Designing a nanobody against a VRR-NUC domain-containing protein

The site on this VRR-NUC domain-containing protein posed a problem of mixed chemistry. Its helices, short strand and loops set hydrophobic side chains among polar and charged groups, so a binder had to cover the former without leaving the latter buried and unpaired. All structures and binding outcomes here were computed, and none was measured.

Target sequence: MQIENDIEKYLVRQIKRIGALCYKFTSPGTRGVPDRIILYQGNVFFVELKRPGGKPRKDQLKIIEKFKEQLIPVFVIDSKQGVDMLIYAMQSGIARVMPDMSHKKE

Starting nanobody sequence: QLQLVESGGGLVQAGGSLRLSCTASGSTFVVGWFRQGPGKEREFVASINVSGGNTYYADSVKGRFTISRDNAKNTLYLQMNSLKSEDTAVYYCAAFEAEDRIFGLLHWGKGTRVTVSS

In silico complex, binder last:
């Protein structure tokens, strides 16, 4: 909890620094939704926070896959370095850097 | 699973140059370099957007380090010039995977050691 909370605080601070929005995300009646919703320059995506080395639970993985099927990225972040890479991805146009998933379903 | 393999580390004199490579076994969309010096936390060095070629550098390396990518070889490079003793660290390649049921996990290589002697 302490280390995960530190990563979360760092995420919120870094998102605010670049002028984006980062809110807690909940879905009553649906388990395993990502922790945070992020809004930046017309893009919406999500972050699941973990302590270092932590992995998403089974219910979280199912939800993350459903979001990916809708072409909405969910980032699993377990370090300040992961936050730094996410910030770079956002500033580089996250939607423009994501692969074209339409060709992978054959 | 995405595999990242770094190479090119070694011993170099201050003022010298070194080129690091990182080869990925699969598709990536944002890749970068981090480093961990003795007694220090792992810190960001540089990153590149795979598609657009946009680059970003830590202030401590701007003007001395250049990140680049060869998409045909799925390989990331870090050209390090004007090396200082403060650049001594284990350098790690990191990437967000671009395909295969990826959940936006940040993947790390094992690291390559760079030692800059005075």

Numbering ran sequentially along each chain, with no antibody scheme. Each design was compared with its parent sequence, the best one up to that point.

The first design carried N49S/N54Y. Both binder asparagines had grazed target S92, and N49 also target V97. With these swaps, predicted binding weakened. No reliable pose emerged, so the contacts offered no explanation, and neither swap could be singled out.

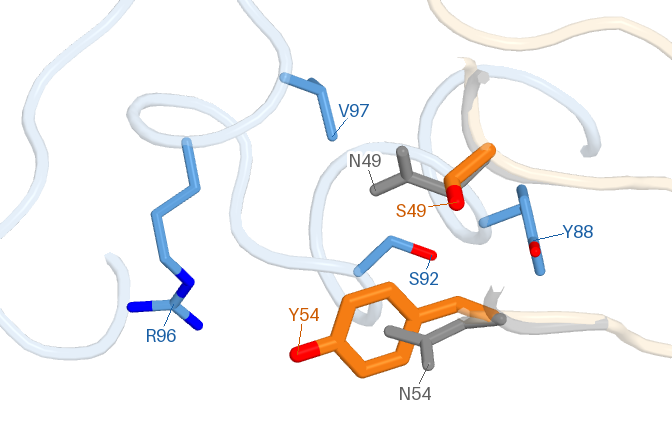
N49S/N54Y overlaid on the parent's pose, with old side chains gray, new ones orange, and target Y88, S92, R96 and V97 blue. Throughout, dashed lines are the polar contacts of just the one model drawn; the text goes by what most predictions agree on, which may be fewer bonds.

G104I replaced a glycine that had skimmed the target's V74, F75 and V76. Against the parent sequence, it won on predicted binding by a wide margin and was kept. The isoleucine packed against target P73 and F75, and its backbone hydrogen-bonded to those of V74 and V76. Nearby, binder R101 gained a backbone hydrogen bond to target K68, and binder I102 met target I64 and E65. A beta-branched residue probably steadied the flexible loop in the extended shape needed for strand pairing.

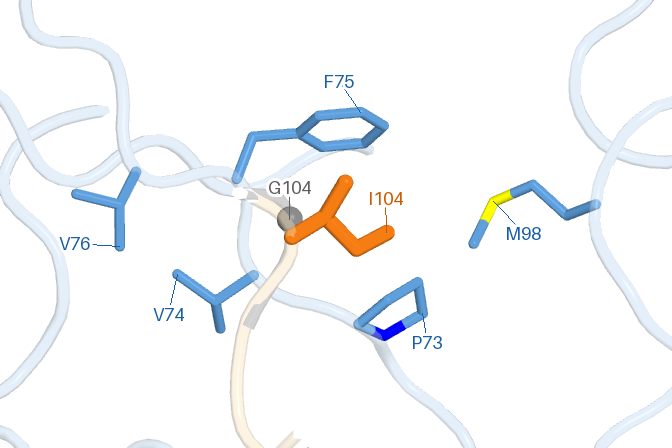
G104I beside target P73, V74, F75 and V76.

R101G removed the side chain of the residue making that backbone bond to target K68. Afterward, computed affinity was about level with the parent sequence, which was retained. Glycine made the same bond, suggesting that the arginine side chain added little.

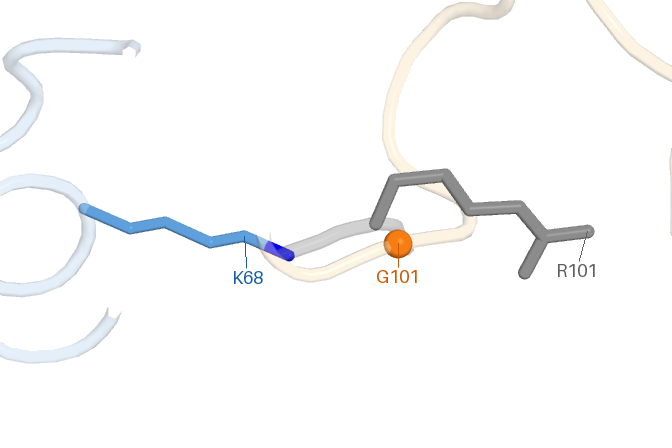
R101G with target K68.

I104W exchanged the isoleucine lying against target P73 and F75 and paired with the strand. The swap made the nanobody bind far worse in the prediction. Tryptophan reached target P56, L61 and V76 instead, the pose shifted, and this position's backbone pairing vanished. The indole was presumably too bulky to fit with the backbones aligned.

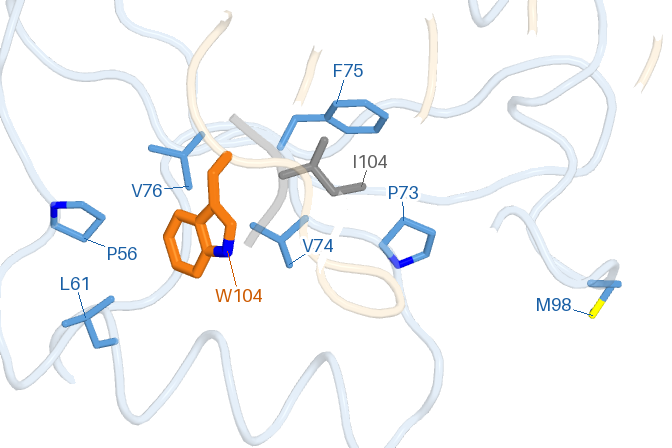
I104W among target P56, L61, P73, F75 and V76.

F103Y added a hydroxyl to a ring resting on target P56, L61 and V76. Its modelled binding outperformed the parent sequence, and it was carried forward with G104I. Tyrosine kept the same partners, while binder N49 picked up target I94. The local contacts did not explain the gain.

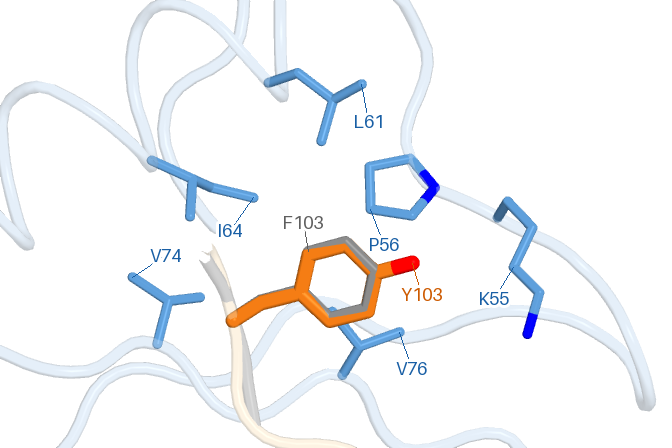
F103Y near target K55, P56, L61 and V76.

F29Y/F96E altered two binder rings: F29 had touched target F75, I94 and V97, and F96 target F75, M85 and L86. The predicted grip loosened sharply, and no dependable pose was found. Burying a carboxylate among hydrophobic residues would be costly, although this design could not separate the swaps.

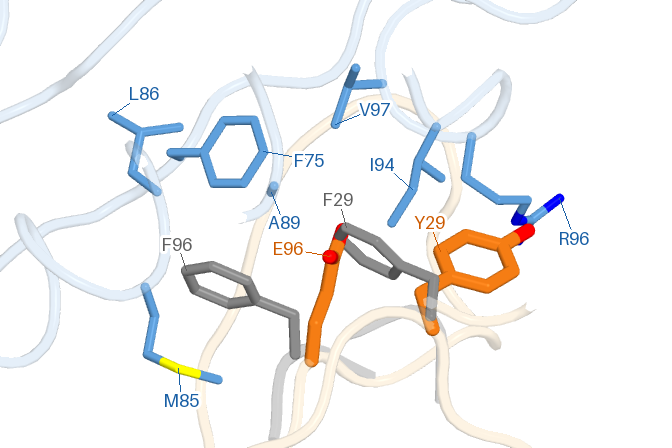
F29Y/F96E overlaid on the parent's pose, with target F75, M85, L86, I94 and V97.

F29Y alone changed the ring beside target F75, I94 and V97. With it, computed binding weakened. Tyrosine kept target F75 and V97 but traded I94 for M98 and P99, perhaps moving to spare its hydroxyl from burial. The milder loss implied that F96E had added to the previous damage.

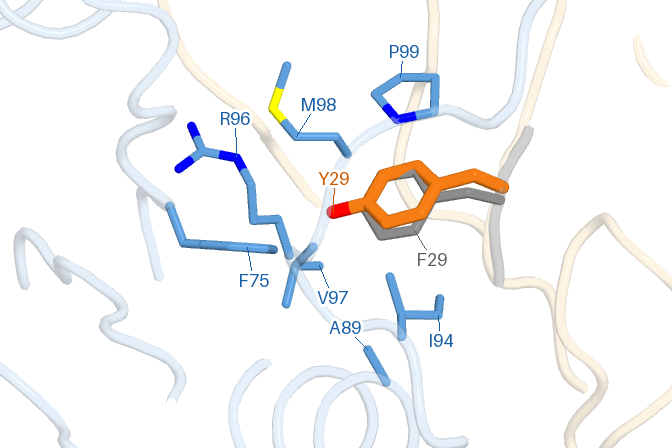
F29Y with target F75, I94, V97, M98 and P99.

Y103V shortened the side chain covering target P56, L61 and V76. Against the parent sequence, it lost heavily on predicted binding. Valine touched target I64 and V76 but no longer P56 or L61, apparently lacking the reach to span this patch.

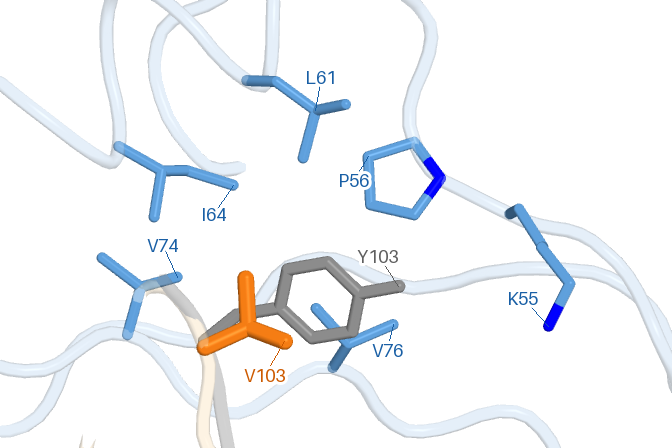
Y103V beside target P56, L61, I64 and V76.

F29N/N49G replaced the ring on target F75, I94 and V97 and the asparagine on target S92 and I94. The binder then showed a loss in predicted affinity. Its N29 only brushed target I94, and its G49 target S92. Packing had thinned at both positions, so either could have been responsible.

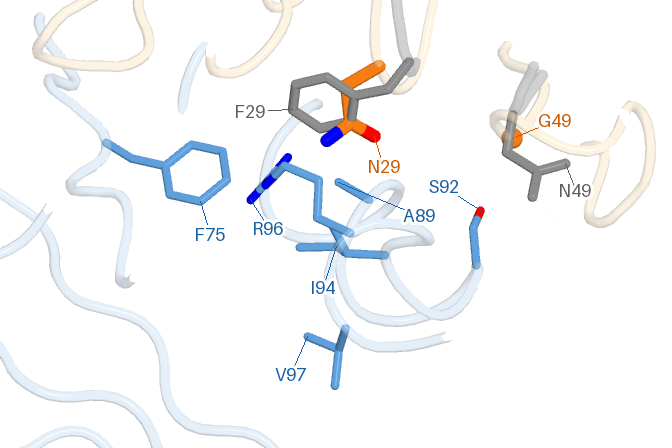
F29N/N49G near target F75, S92, I94 and V97.

N49Y/Y103W enlarged the residue touching target S92 and I94 and the one touching target P56, L61 and V76. Together they made modelled binding far worse. Both kept their partners, and new contacts appeared elsewhere, so the contacts did not account for the drop. Crowding at either position was possible.

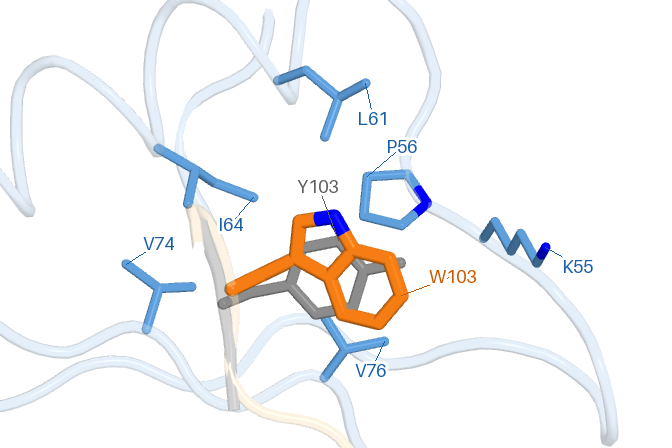
Y103W with target P56, L61, I64 and V76.

F96I put an aliphatic side chain where the ring had met target F75, M85 and L86. Its predicted binding fell far short of the parent sequence, and the complex could not be placed with confidence. Hydrophobicity alone seemed insufficient here, with the ring's size and shape probably mattering too.

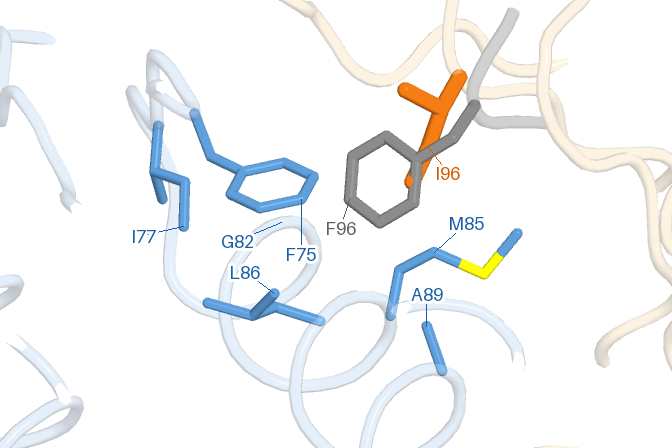
F96I among target F75, I77, M85 and L86.

A94F enlarged a binder alanine that had just reached target M85. The computed grip loosened greatly. Phenylalanine did pack against that methionine, and binder R42 gained a salt bridge to target D84, but the pose moved: binder F29 lost target F75 and V97, and binder V30 lost target A89. The added bulk likely levered the nanobody out of position.

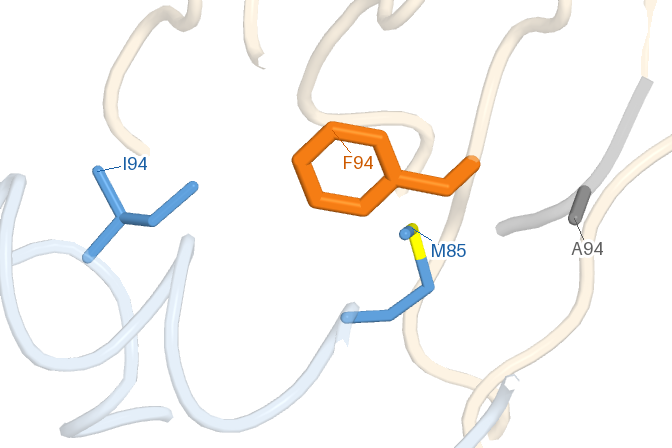
A94F with target M85 and I94.

V30L/G52N changed a valine lying on target M85 and A89 and a glycine with no consistent partner. With this pair, predicted binding improved, and both swaps joined the parent sequence. Leucine kept those contacts and added target Y88, while asparagine hydrogen-bonded to the backbone of target S92, though binder F29 let go of target V97. The wider packing, the new bond or both could have supplied the gain.

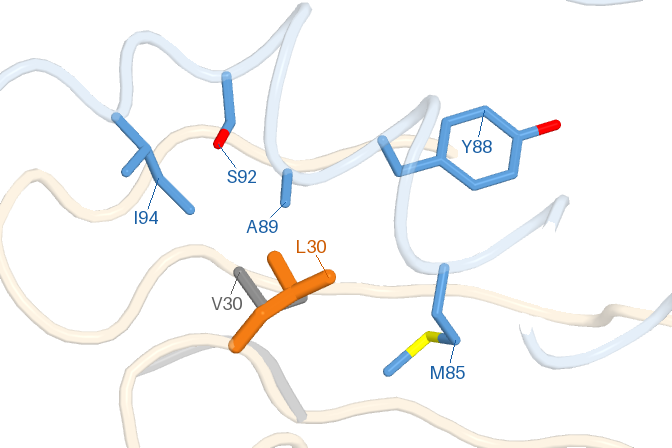
V30L beside target M85, Y88 and A89.

F29Y was then made in this background, where the ring touched target F75 and I94. It lost to the parent sequence on modelled binding. Tyrosine left both for target M98 and P99, again suggesting that the hydroxyl was unwelcome in the phenylalanine's nonpolar seat.

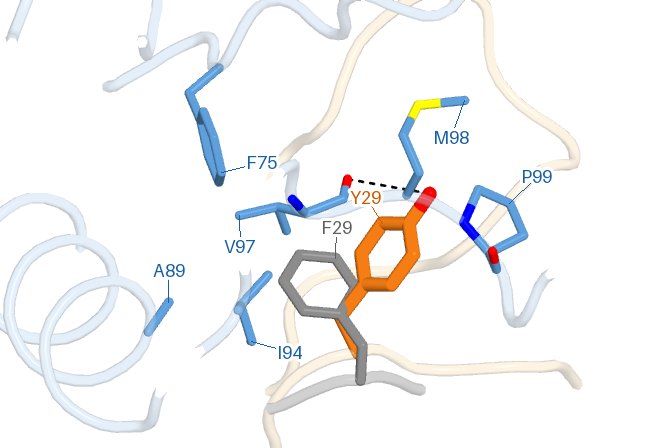
F29Y near target F75, I94, M98 and P99.

A98E/R101G swapped an alanine lacking any regular contact and the arginine with the backbone bond to target K68. Expected affinity fell, even though glutamate formed a salt bridge with that lysine and glycine preserved the backbone bond. Since R101G had been neutral in an earlier parent, A98E was the likelier cause. An exposed salt bridge may not repay the cost of stripping water from its charges.

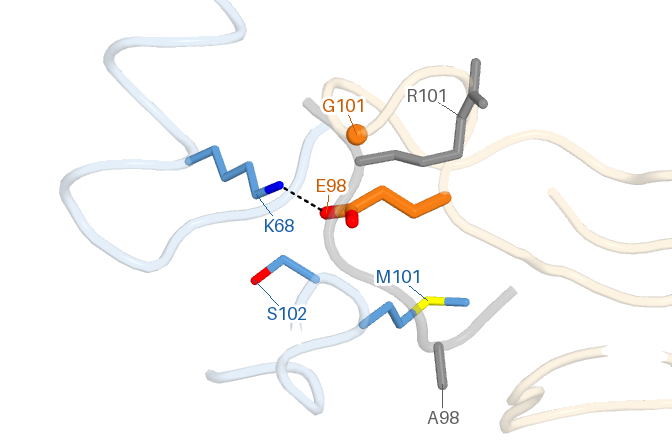
A98E/R101G with target K68, M101 and S102, the old binder overlaid on the new pose.

F96L replaced the ring set against target F75, M85 and L86. It made the nanobody bind worse in the model. Leucine retained only target M85, and binder F29 also lost target F75. Like isoleucine, it apparently could not fill the ring's space, though the penalty was smaller.

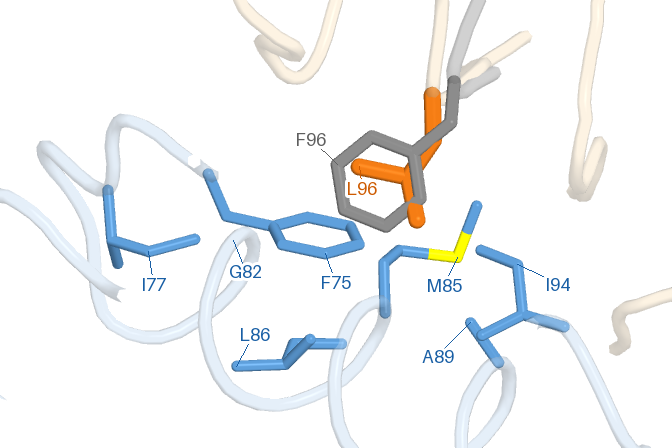
F96L among target F75, G82, M85 and L86.

G32Q gave a side chain to a glycine in glancing contact with target M85. Its predicted binding badly underperformed the parent sequence. Glutamine pressed against the methionine, but the pose shifted, binder L30 lost target M85 and Y88, and binder R42 lost its backbone bond to target Q81. The glycine had probably been leaving room for the methionine.

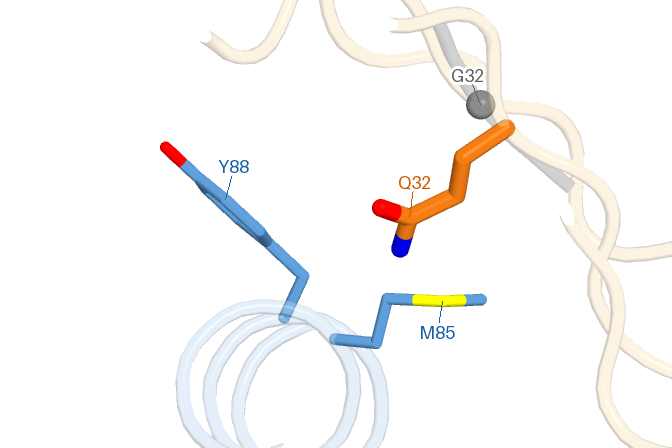
G32Q with target M85 and Y88.

The best design overall carried V30L/G52N/F103Y/G104I. It was predicted to bind far better than the starting nanobody, with a confidently modelled interface.

Final sequence: QLQLVESGGGLVQAGGSLRLSCTASGSTFLVGWFRQGPGKEREFVASINVSNGNTYYADSVKGRFTISRDNAKNTLYLQMNSLKSEDTAVYYCAAFEAEDRIYILLHWGKGTRVTVSS

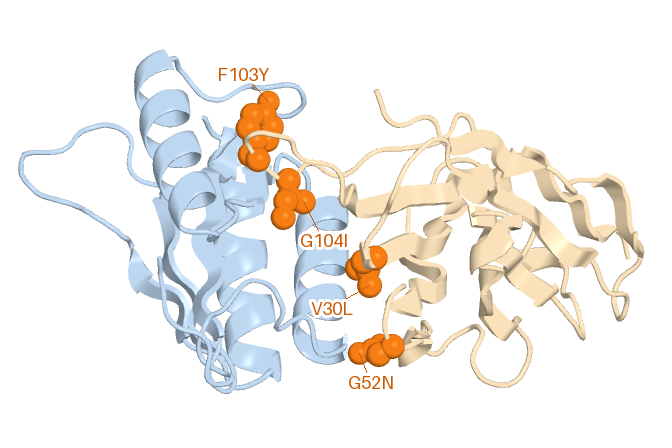
The final complex, with the target pale blue, the binder pale orange and the side chains changed from the start as orange spheres.

For this target, the predictions favored above all a binder loop paired with the backbone of target V74 and V76, with isoleucine at binder position 104 far ahead of glycine or tryptophan. Beside it, position 103 did best with an aromatic ring, preferably tyrosine, spanning target P56, L61 and V76, while position 101 seemed to need only its backbone. Phenylalanine was preferred at binder positions 29 and 96, both against target F75. Leucine at binder 30, covering target M85, Y88 and A89, was favored jointly with asparagine at 52, bonded to the backbone of target S92.

The predictions argued against bulk at binder positions 32 and 94 facing target M85, a hydroxyl at 29, a short side chain at 103, and aliphatic or probably charged replacements at 96. Extra packing or a new salt bridge was no assurance of better predicted binding, least of all when it displaced the existing fit.